Changing a nanobody against nucleoside 2-deoxyribosyltransferase

The target is a Bacillus nucleoside 2-deoxyribosyltransferase. Its site spans helices, strand and loops, and mixes aromatic rings and prolines with charged side chains.

Target sequence: MKFYIASSFQNRDLVRVATFLFSQNDFIQAYDWTMNEKAATFEELRYIGEEAKQGIMDADFVVMILPAGKGSHLELGMAMALNKRIYLYSPDEDIYHMDKTITYYFLPELRPFVGQLADFISFVIKCENNNVVLH

Starting nanobody: QVQLVESGGALVQPGGSLRLSCAASGFTSIIEQMRWYRQAPGKEREWVAGMNLVVDTTSYEDSVKGRFTISRDDARNTVYLQMNSLKPEDTAVYYCNVYSRGYYWGQGTQVTVSS

Backbone model:
């Protein structure tokens, strides 16, 4: 199965850890934006956007690691419209605070998780590998 | 039919304790997460505590850490909120919230902390 991780550039080390753990379970990363350098031209921005869009289209599930920026929230919107399985990680309870959350975090297609990143990765792996869909 | 039944709300004095229960029944999908929210008069509903049942983790809103404990009965789909050292600020309707291929809400149980 293929995965795409949406997050801010400041989180790229966490994204790389998550990518390694998913790869240990035979998941394939659809697009690794953490390898990008800062774009210097509008053409480079277009290329990055096209690769991110295609990566989301190819993914079987999408992971969003908070905190995240405007680009990542656009990617969340694409994943929702494409009916992807979506997992939402927050290191804190901000997603449950009315002045810090957004309406889309509460849609039924999103599986939220608050806590430690390692526990979140285990949660996603169990959901994807263990056929947690019940009768 | 899906049902969430909260119970245990009462009137207590400051410094007292209460134990809330949320019993879940009728779910056809695994219950992945259970949470407690509360809503005081004239305030927005706020998250209090949560439990991920897939990986057995808990989390708490800062103002209740060390006073409130979320736990589960392993033999059933029941989650508890033990509330100790209660303060007037804890006065609210407490709601159970469940994630199981979507979100479900209970009807709430009233907790009043007053002398």
């Amino acid at each position: 199965m293929k995965f795409y991780i949406a997050s801010s550039f400041q989180n790229r080390d966490l994204v790389r850890v998550a990518t390694f753990l998913f790869s240990q379970n035979d998941f394939i990363q659809a697009y690794d934006w953490t390898m990008n350098e800062k774009a210097a031209t509008f053409e480079e921005l277009r290329y990055i956007g096209e690769e991110a869009k295609q990566g989301i289209m190819d993914a079987d599930f999408v992971v969003m690691i908070l905190p995240a920026g405007k680009g990542s929230h656009l990617e969340l919107g694409m994943a929702m419209a494409l009916n992807k399985r979506i997992y939402l990680y927050s290191p804190d309870e901000d997603i449950y605070h009315m002045d810090k959350t957004i309406t889309y975090y509460f849609l039924p297609e999103l599986r939220p998780f608050v806590g430690q990143l390692a526990d979140f990765i285990s949660f996603v792996i169990k959901c994807e590998n263990n056929n947690v869909v019940l009768h | 039919q899906v049902q969430l039944v909260e119970s245990g709300g009462a009137l207590v004095q400051p410094g007292g304790s209460l134990r809330l229960s949320c019993a879940a029944s009728g779910f056809t999908s695994i219950i992945e997460q259970m949470r407690w929210y509360r809503q005081a008069p004239g305030k927005e509903r706020e998250w209090v505590a949560g439990m991920n049942l897939v990986v057995d983790t808990t989390s708490y809103e800062d103002s209740v850490k060390g006073r409130f404990t979320i736990s589960r009965d392993d033999a059933r789909n029941t989650v508890y909120l033990q509330m100790n050292s209660l303060k007037p600020e804890d006065t609210a309707v407490y709601y159970c919230n469940v994630y199981s291929r979507g979100y479900y809400w209970g009807q709430g149980t009233q907790v009043t902390v007053s002398s």

All structures here are predicted, and every outcome is computed from their interfaces rather than measured. Residues are numbered sequentially along each chain, not by an antibody scheme. Each round changes the binder and compares it with the parent sequence, the best design so far.

1. If I introduce S29I+I30G+Y103K, does binding go down? Prediction: Yes, it drops sharply. In CDR1, S29 and I30 have little contact with the target, while Y103 in CDR3 rests on the target's F106 and P112. The variant has no reliable pose. Trading that ring for a charge may be responsible, but the changes are not tested separately.

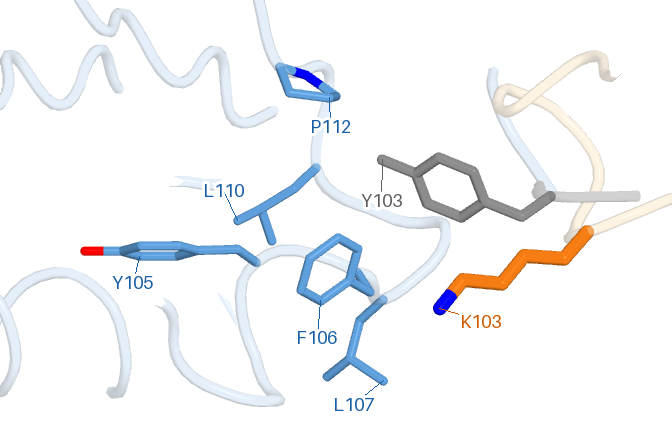
Y103K near target F106 and P112, with the old side chain gray, the new one orange and target residues blue. Dashes in these pictures mark polar contacts in a single prediction; a bond that most other predictions lack is treated as absent in the text.

2. If we introduce V55T, should we expect the binder to improve? Prediction: No, expect a large decline. V55 in CDR2 nestles against the target's F113, S122 and F123, and with threonine the binder cannot be placed confidently. The shapes are similar, which suggests that a hydroxyl is unwelcome in this aromatic patch.

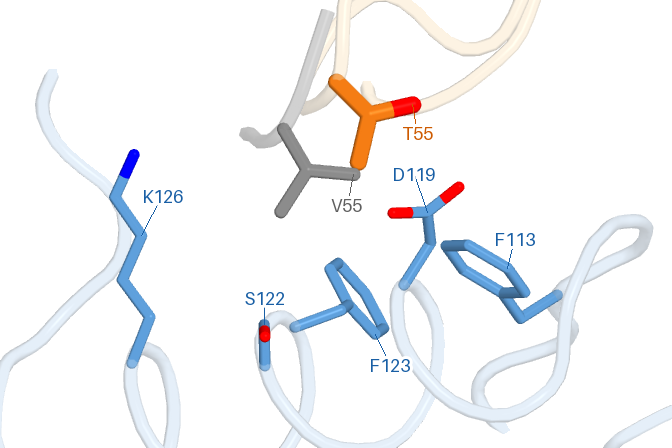
V55T beside target F113, S122 and F123.

3. Does Y103I leave affinity intact? Prediction: Yes, it is about the same. Isoleucine keeps the contact with the target's F106 and loses P112, so this hydrophobic side chain seems an adequate substitute. The change is not carried forward.

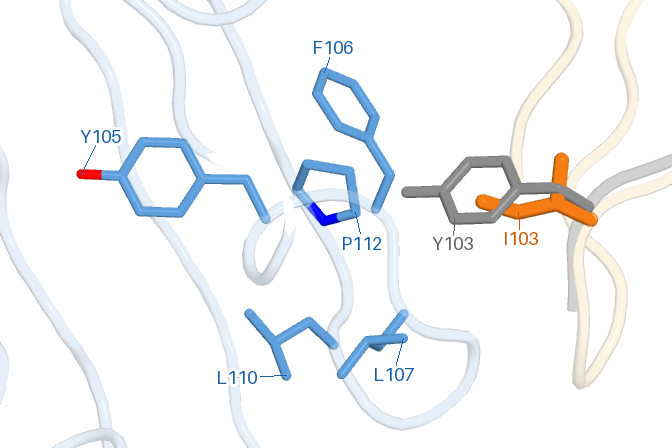
Y103I with target F106 and P112.

4. What does I30F+Q33F+G102A do to affinity? Prediction: It reduces it greatly. I30 and G102 only graze the target, whereas Q33 in CDR1 hydrogen-bonds to the backbone of target P112. No dependable pose emerges. Phenylalanine cannot make that bond, though the accompanying changes may also contribute.

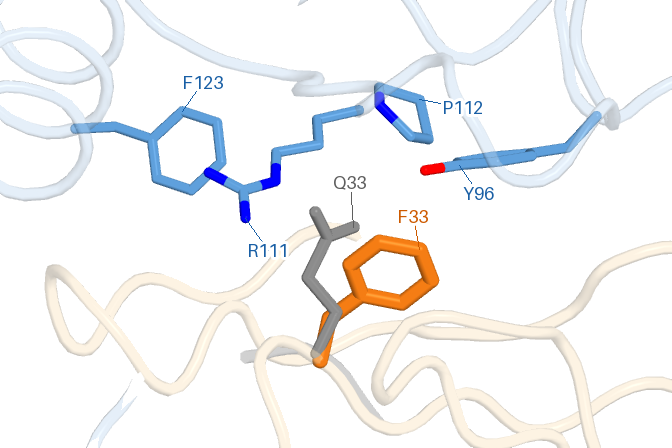
Q33F near target Y96, R111 and P112.

5. Does N52D leave the target bound more firmly than the parent sequence does? Prediction: No, far less firmly. N52 in CDR2 lies against the target's F113, and the variant's placement is uncertain. Aspartate is nearly the same size, so the likely cost is a negative charge against a nonpolar ring.

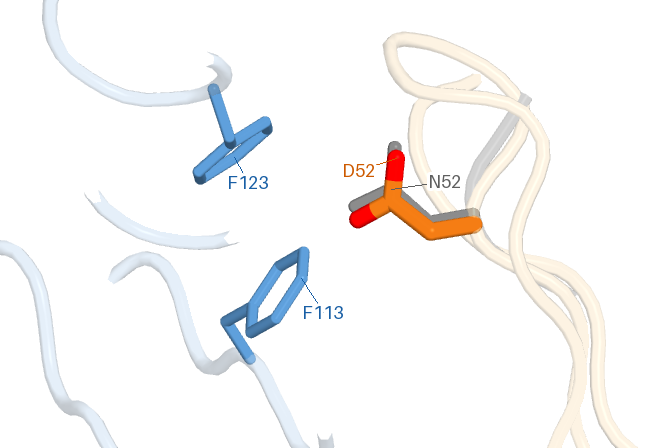
N52D beside target F113 and F123.

6. So if I introduce T57M, does binding go down? Prediction: Yes, it drops. T57 in CDR2 sits against the target's D119, and the methionine variant finds no convincing pose. A long, flexible side chain may fit poorly where a compact one sits.

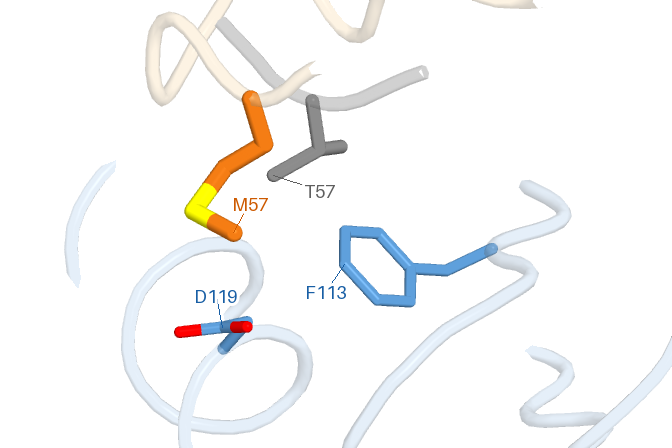
T57M near target F113 and D119.

7. Should we expect Y103E to improve the binder? Prediction: No, expect a decline. Tyrosine covers the target's F106 and P112, neither of which can compensate a carboxylate's charge. That mismatch is a plausible cause, although the variant's own contacts are too uncertain to read.

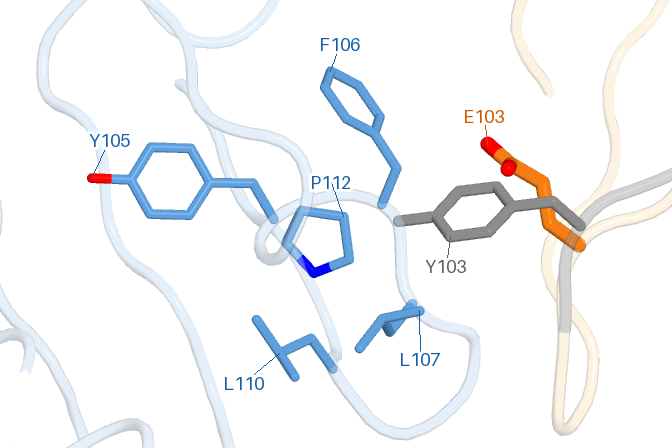
Y103E with target Y105, F106 and P112.

8. Does Y103T leave affinity intact? Prediction: No, affinity drops. The tyrosine's packing on target F106 and P112 gives way to an uncertain pose. Threonine branches like the tolerated isoleucine but is smaller and more polar, so it probably offers too little nonpolar surface.

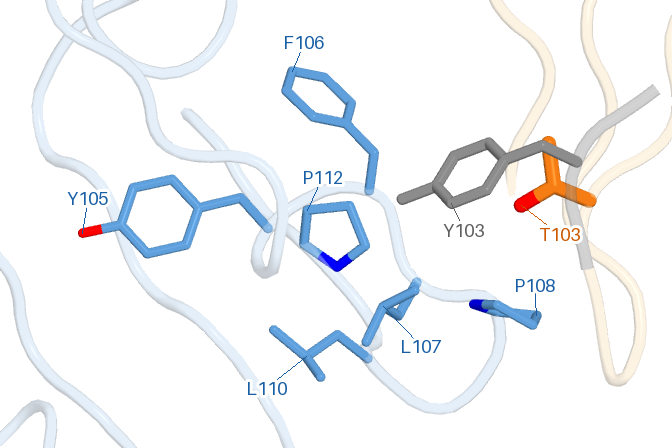
Y103T near target F106, P108 and P112.

9. Excuse the basic question, but what does Y103L do to affinity? Prediction: It reduces it. Tyrosine and isoleucine both reach the target's F106, yet leucine yields no trustworthy arrangement. Being hydrophobic is apparently not enough here, and the side chain's shape may matter too.

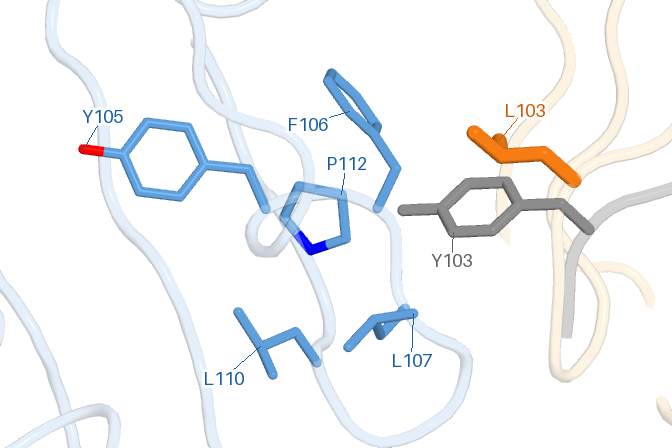
Y103L beside target F106, L110 and P112.

10. I'm curious: does Q33K leave the target bound more firmly? Prediction: No, much less firmly. Glutamine's hydrogen bond to the target's P112 backbone is at stake, and the variant cannot be positioned reliably. Lysine replaces a neutral amide with a positive charge near target R111, which may repel it.

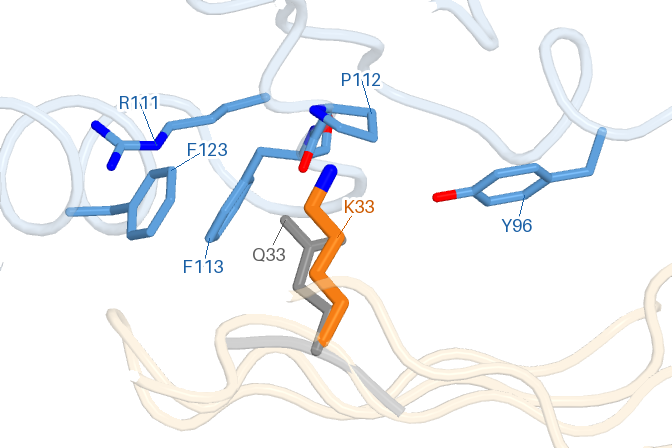
Q33K, laid onto the parent sequence's pose, near target Y96, R111 and P112.

11. If I introduce V54S+T57S+Y103G, does binding go down? Prediction: Yes, steeply. In the parent sequence, V54 meets target F123 and K126, T57 meets target D119, and Y103 meets target F106 and P112. The variant has no clear pose. Every change shrinks a side chain, so lost packing is a likely cause, though no single change can be blamed.

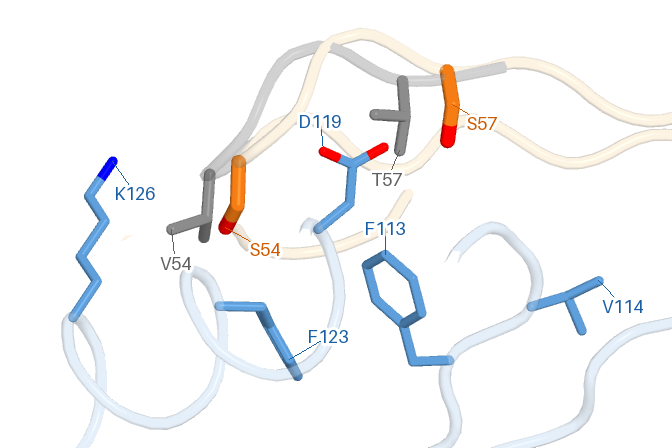
V54S+T57S with target D119, F123 and K126.

12. If we introduce N52T+T57R+Y99W, should the binder improve? Prediction: No, expect a decline. N52 and T57 touch target F113 and D119 respectively, while Y99 in CDR3 hydrogen-bonds to the target's P108 backbone and leans on its R111. Arginine could in principle pair with D119, but no reliable pose supports that, and the individual effects remain unresolved.

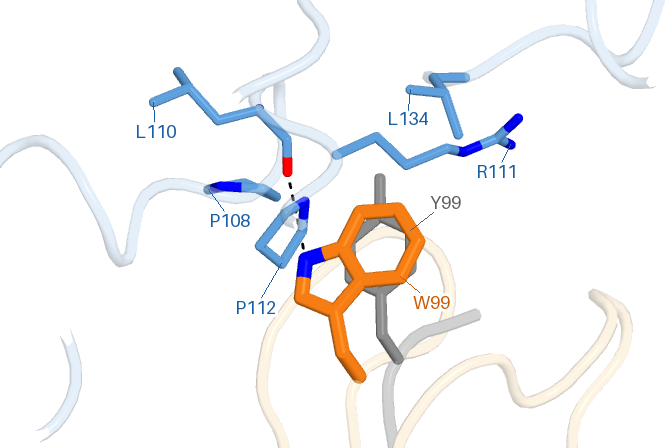
Y99W near target P108, R111 and P112.

13. Does T57V leave affinity intact? Prediction: Affinity actually increases, and the change enters the parent sequence. Valine rests on the target's D119 just as threonine does, so the contacts do not explain the gain. It keeps the compact, branched shape that methionine lacks, and its methyl may be easier to bury than a hydroxyl.

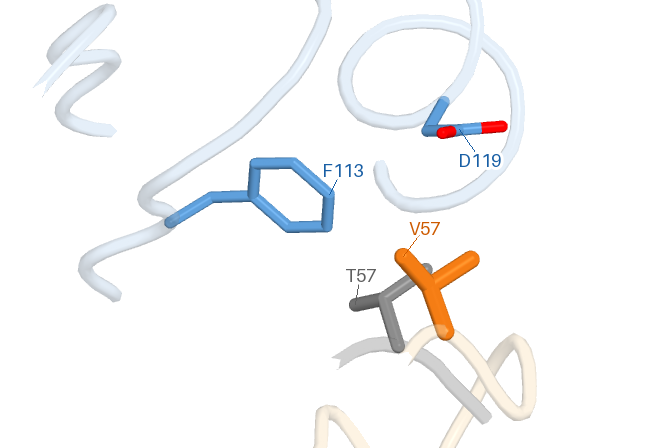
T57V beside target F113 and D119.

14. What does Y99H do to affinity? Prediction: It raises it greatly, and the change is kept. In the current parent sequence, Y99 hydrogen-bonds to the target's L110 backbone and lies against its R111 and P112. Histidine retains only P112, while the binder's E32 gains packing against target R111. The smaller ring may let neighboring side chains settle better, and the tyrosine's hydrogen bond appears dispensable.

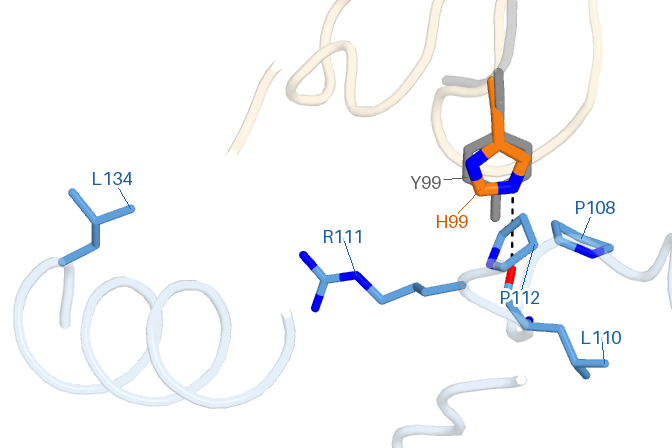
Y99H with target L110, R111 and P112.

15. Does E32D+H99F+R101N leave the target bound more firmly than the parent sequence does? Prediction: Yes, more firmly, and all three changes are carried forward. D32 in CDR1 keeps the salt bridge to target R111 and the contact with F123, though it no longer packs against R111. F99 reaches target P108 and R111 as well as P112, and the binder's Y103 gains contact with P112. N101, like the arginine before it, only brushes target P108. Broader nonpolar packing may help, but the credit belongs to the set.

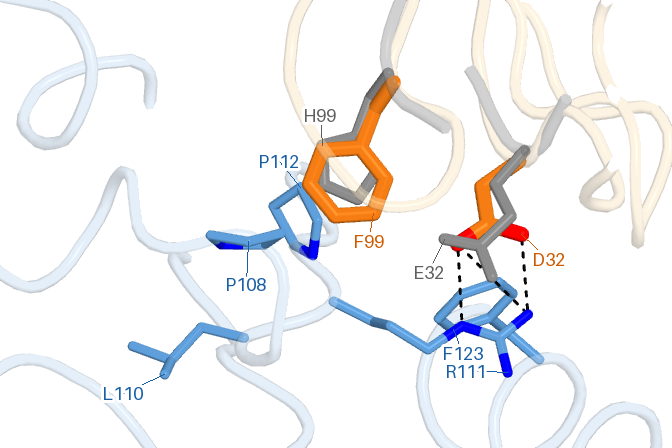
H99F+E32D near target P108, R111, P112 and F123.

16. So if I introduce Y103W, does binding go down? Prediction: Yes, it drops sharply. In this parent sequence, Y103 hydrogen-bonds to the target's Y96 and packs against its Y96, F106 and P112. Tryptophan keeps F106 and P112 but loses Y96, presumably because it is bulkier and lacks the hydroxyl. The binder's Q33 gains a hydrogen bond to the target's P112 backbone, which apparently does not compensate.

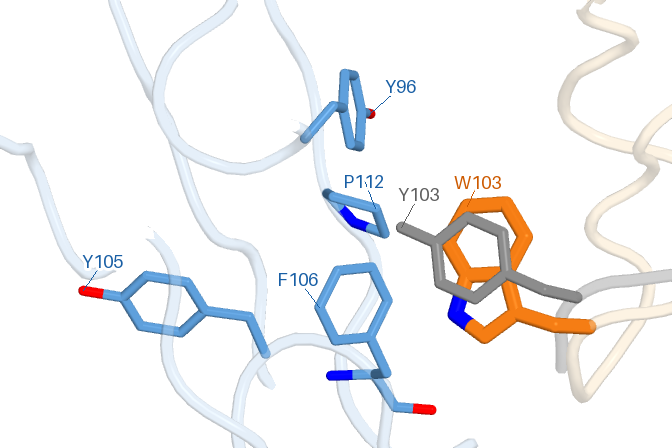
Y103W beside target Y96, F106 and P112.

The best design comes from round 15. It carries E32D+T57V+Y99F+R101N and is predicted to bind far better than the start, with a confidently modelled interface.

Final sequence: QVQLVESGGALVQPGGSLRLSCAASGFTSIIDQMRWYRQAPGKEREWVAGMNLVVDVTSYEDSVKGRFTISRDDARNTVYLQMNSLKPEDTAVYYCNVFSNGYYWGQGTQVTVSS

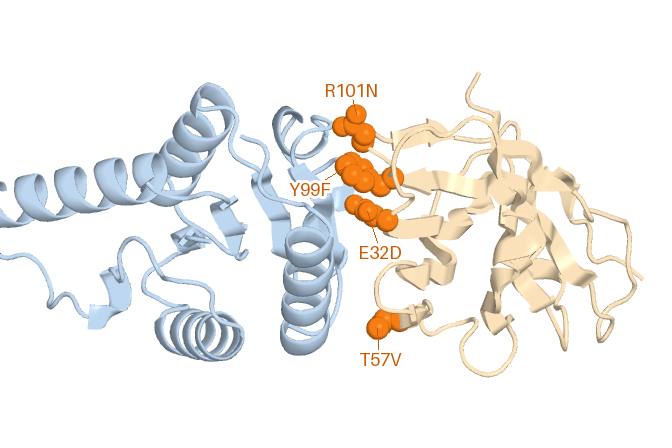
The final complex, with the target pale blue, the binder pale orange and side chains that differ from the start as orange spheres.

What does this target want from a binder? In CDR2, the predictions favor compact, uncharged side chains: N52, V54 and V55 over the target's F113 and F123 patch, and V57 against its D119. In CDR3, they favor F99 against target P108, R111 and P112, although phenylalanine is only tested alongside other changes, and histidine alone already improves greatly on tyrosine. At binder position 103 they favor tyrosine, which spans target Y96, F106 and P112; only isoleucine roughly matches it, in the starting design.

Around this packing, the modelled interface uses salt bridges from binder D32 to target R111 and from binder R35 to target E93. The binder's Q33 hydrogen-bonds to target Y96, and its framework W47 rests on E93.

The predictions argue against a charge at binder position 33 or 52 (lysine and aspartate respectively), a hydroxyl at 55, methionine at 57, and glutamate, threonine, leucine or tryptophan at 103. They also disfavor trimming several packing side chains at once.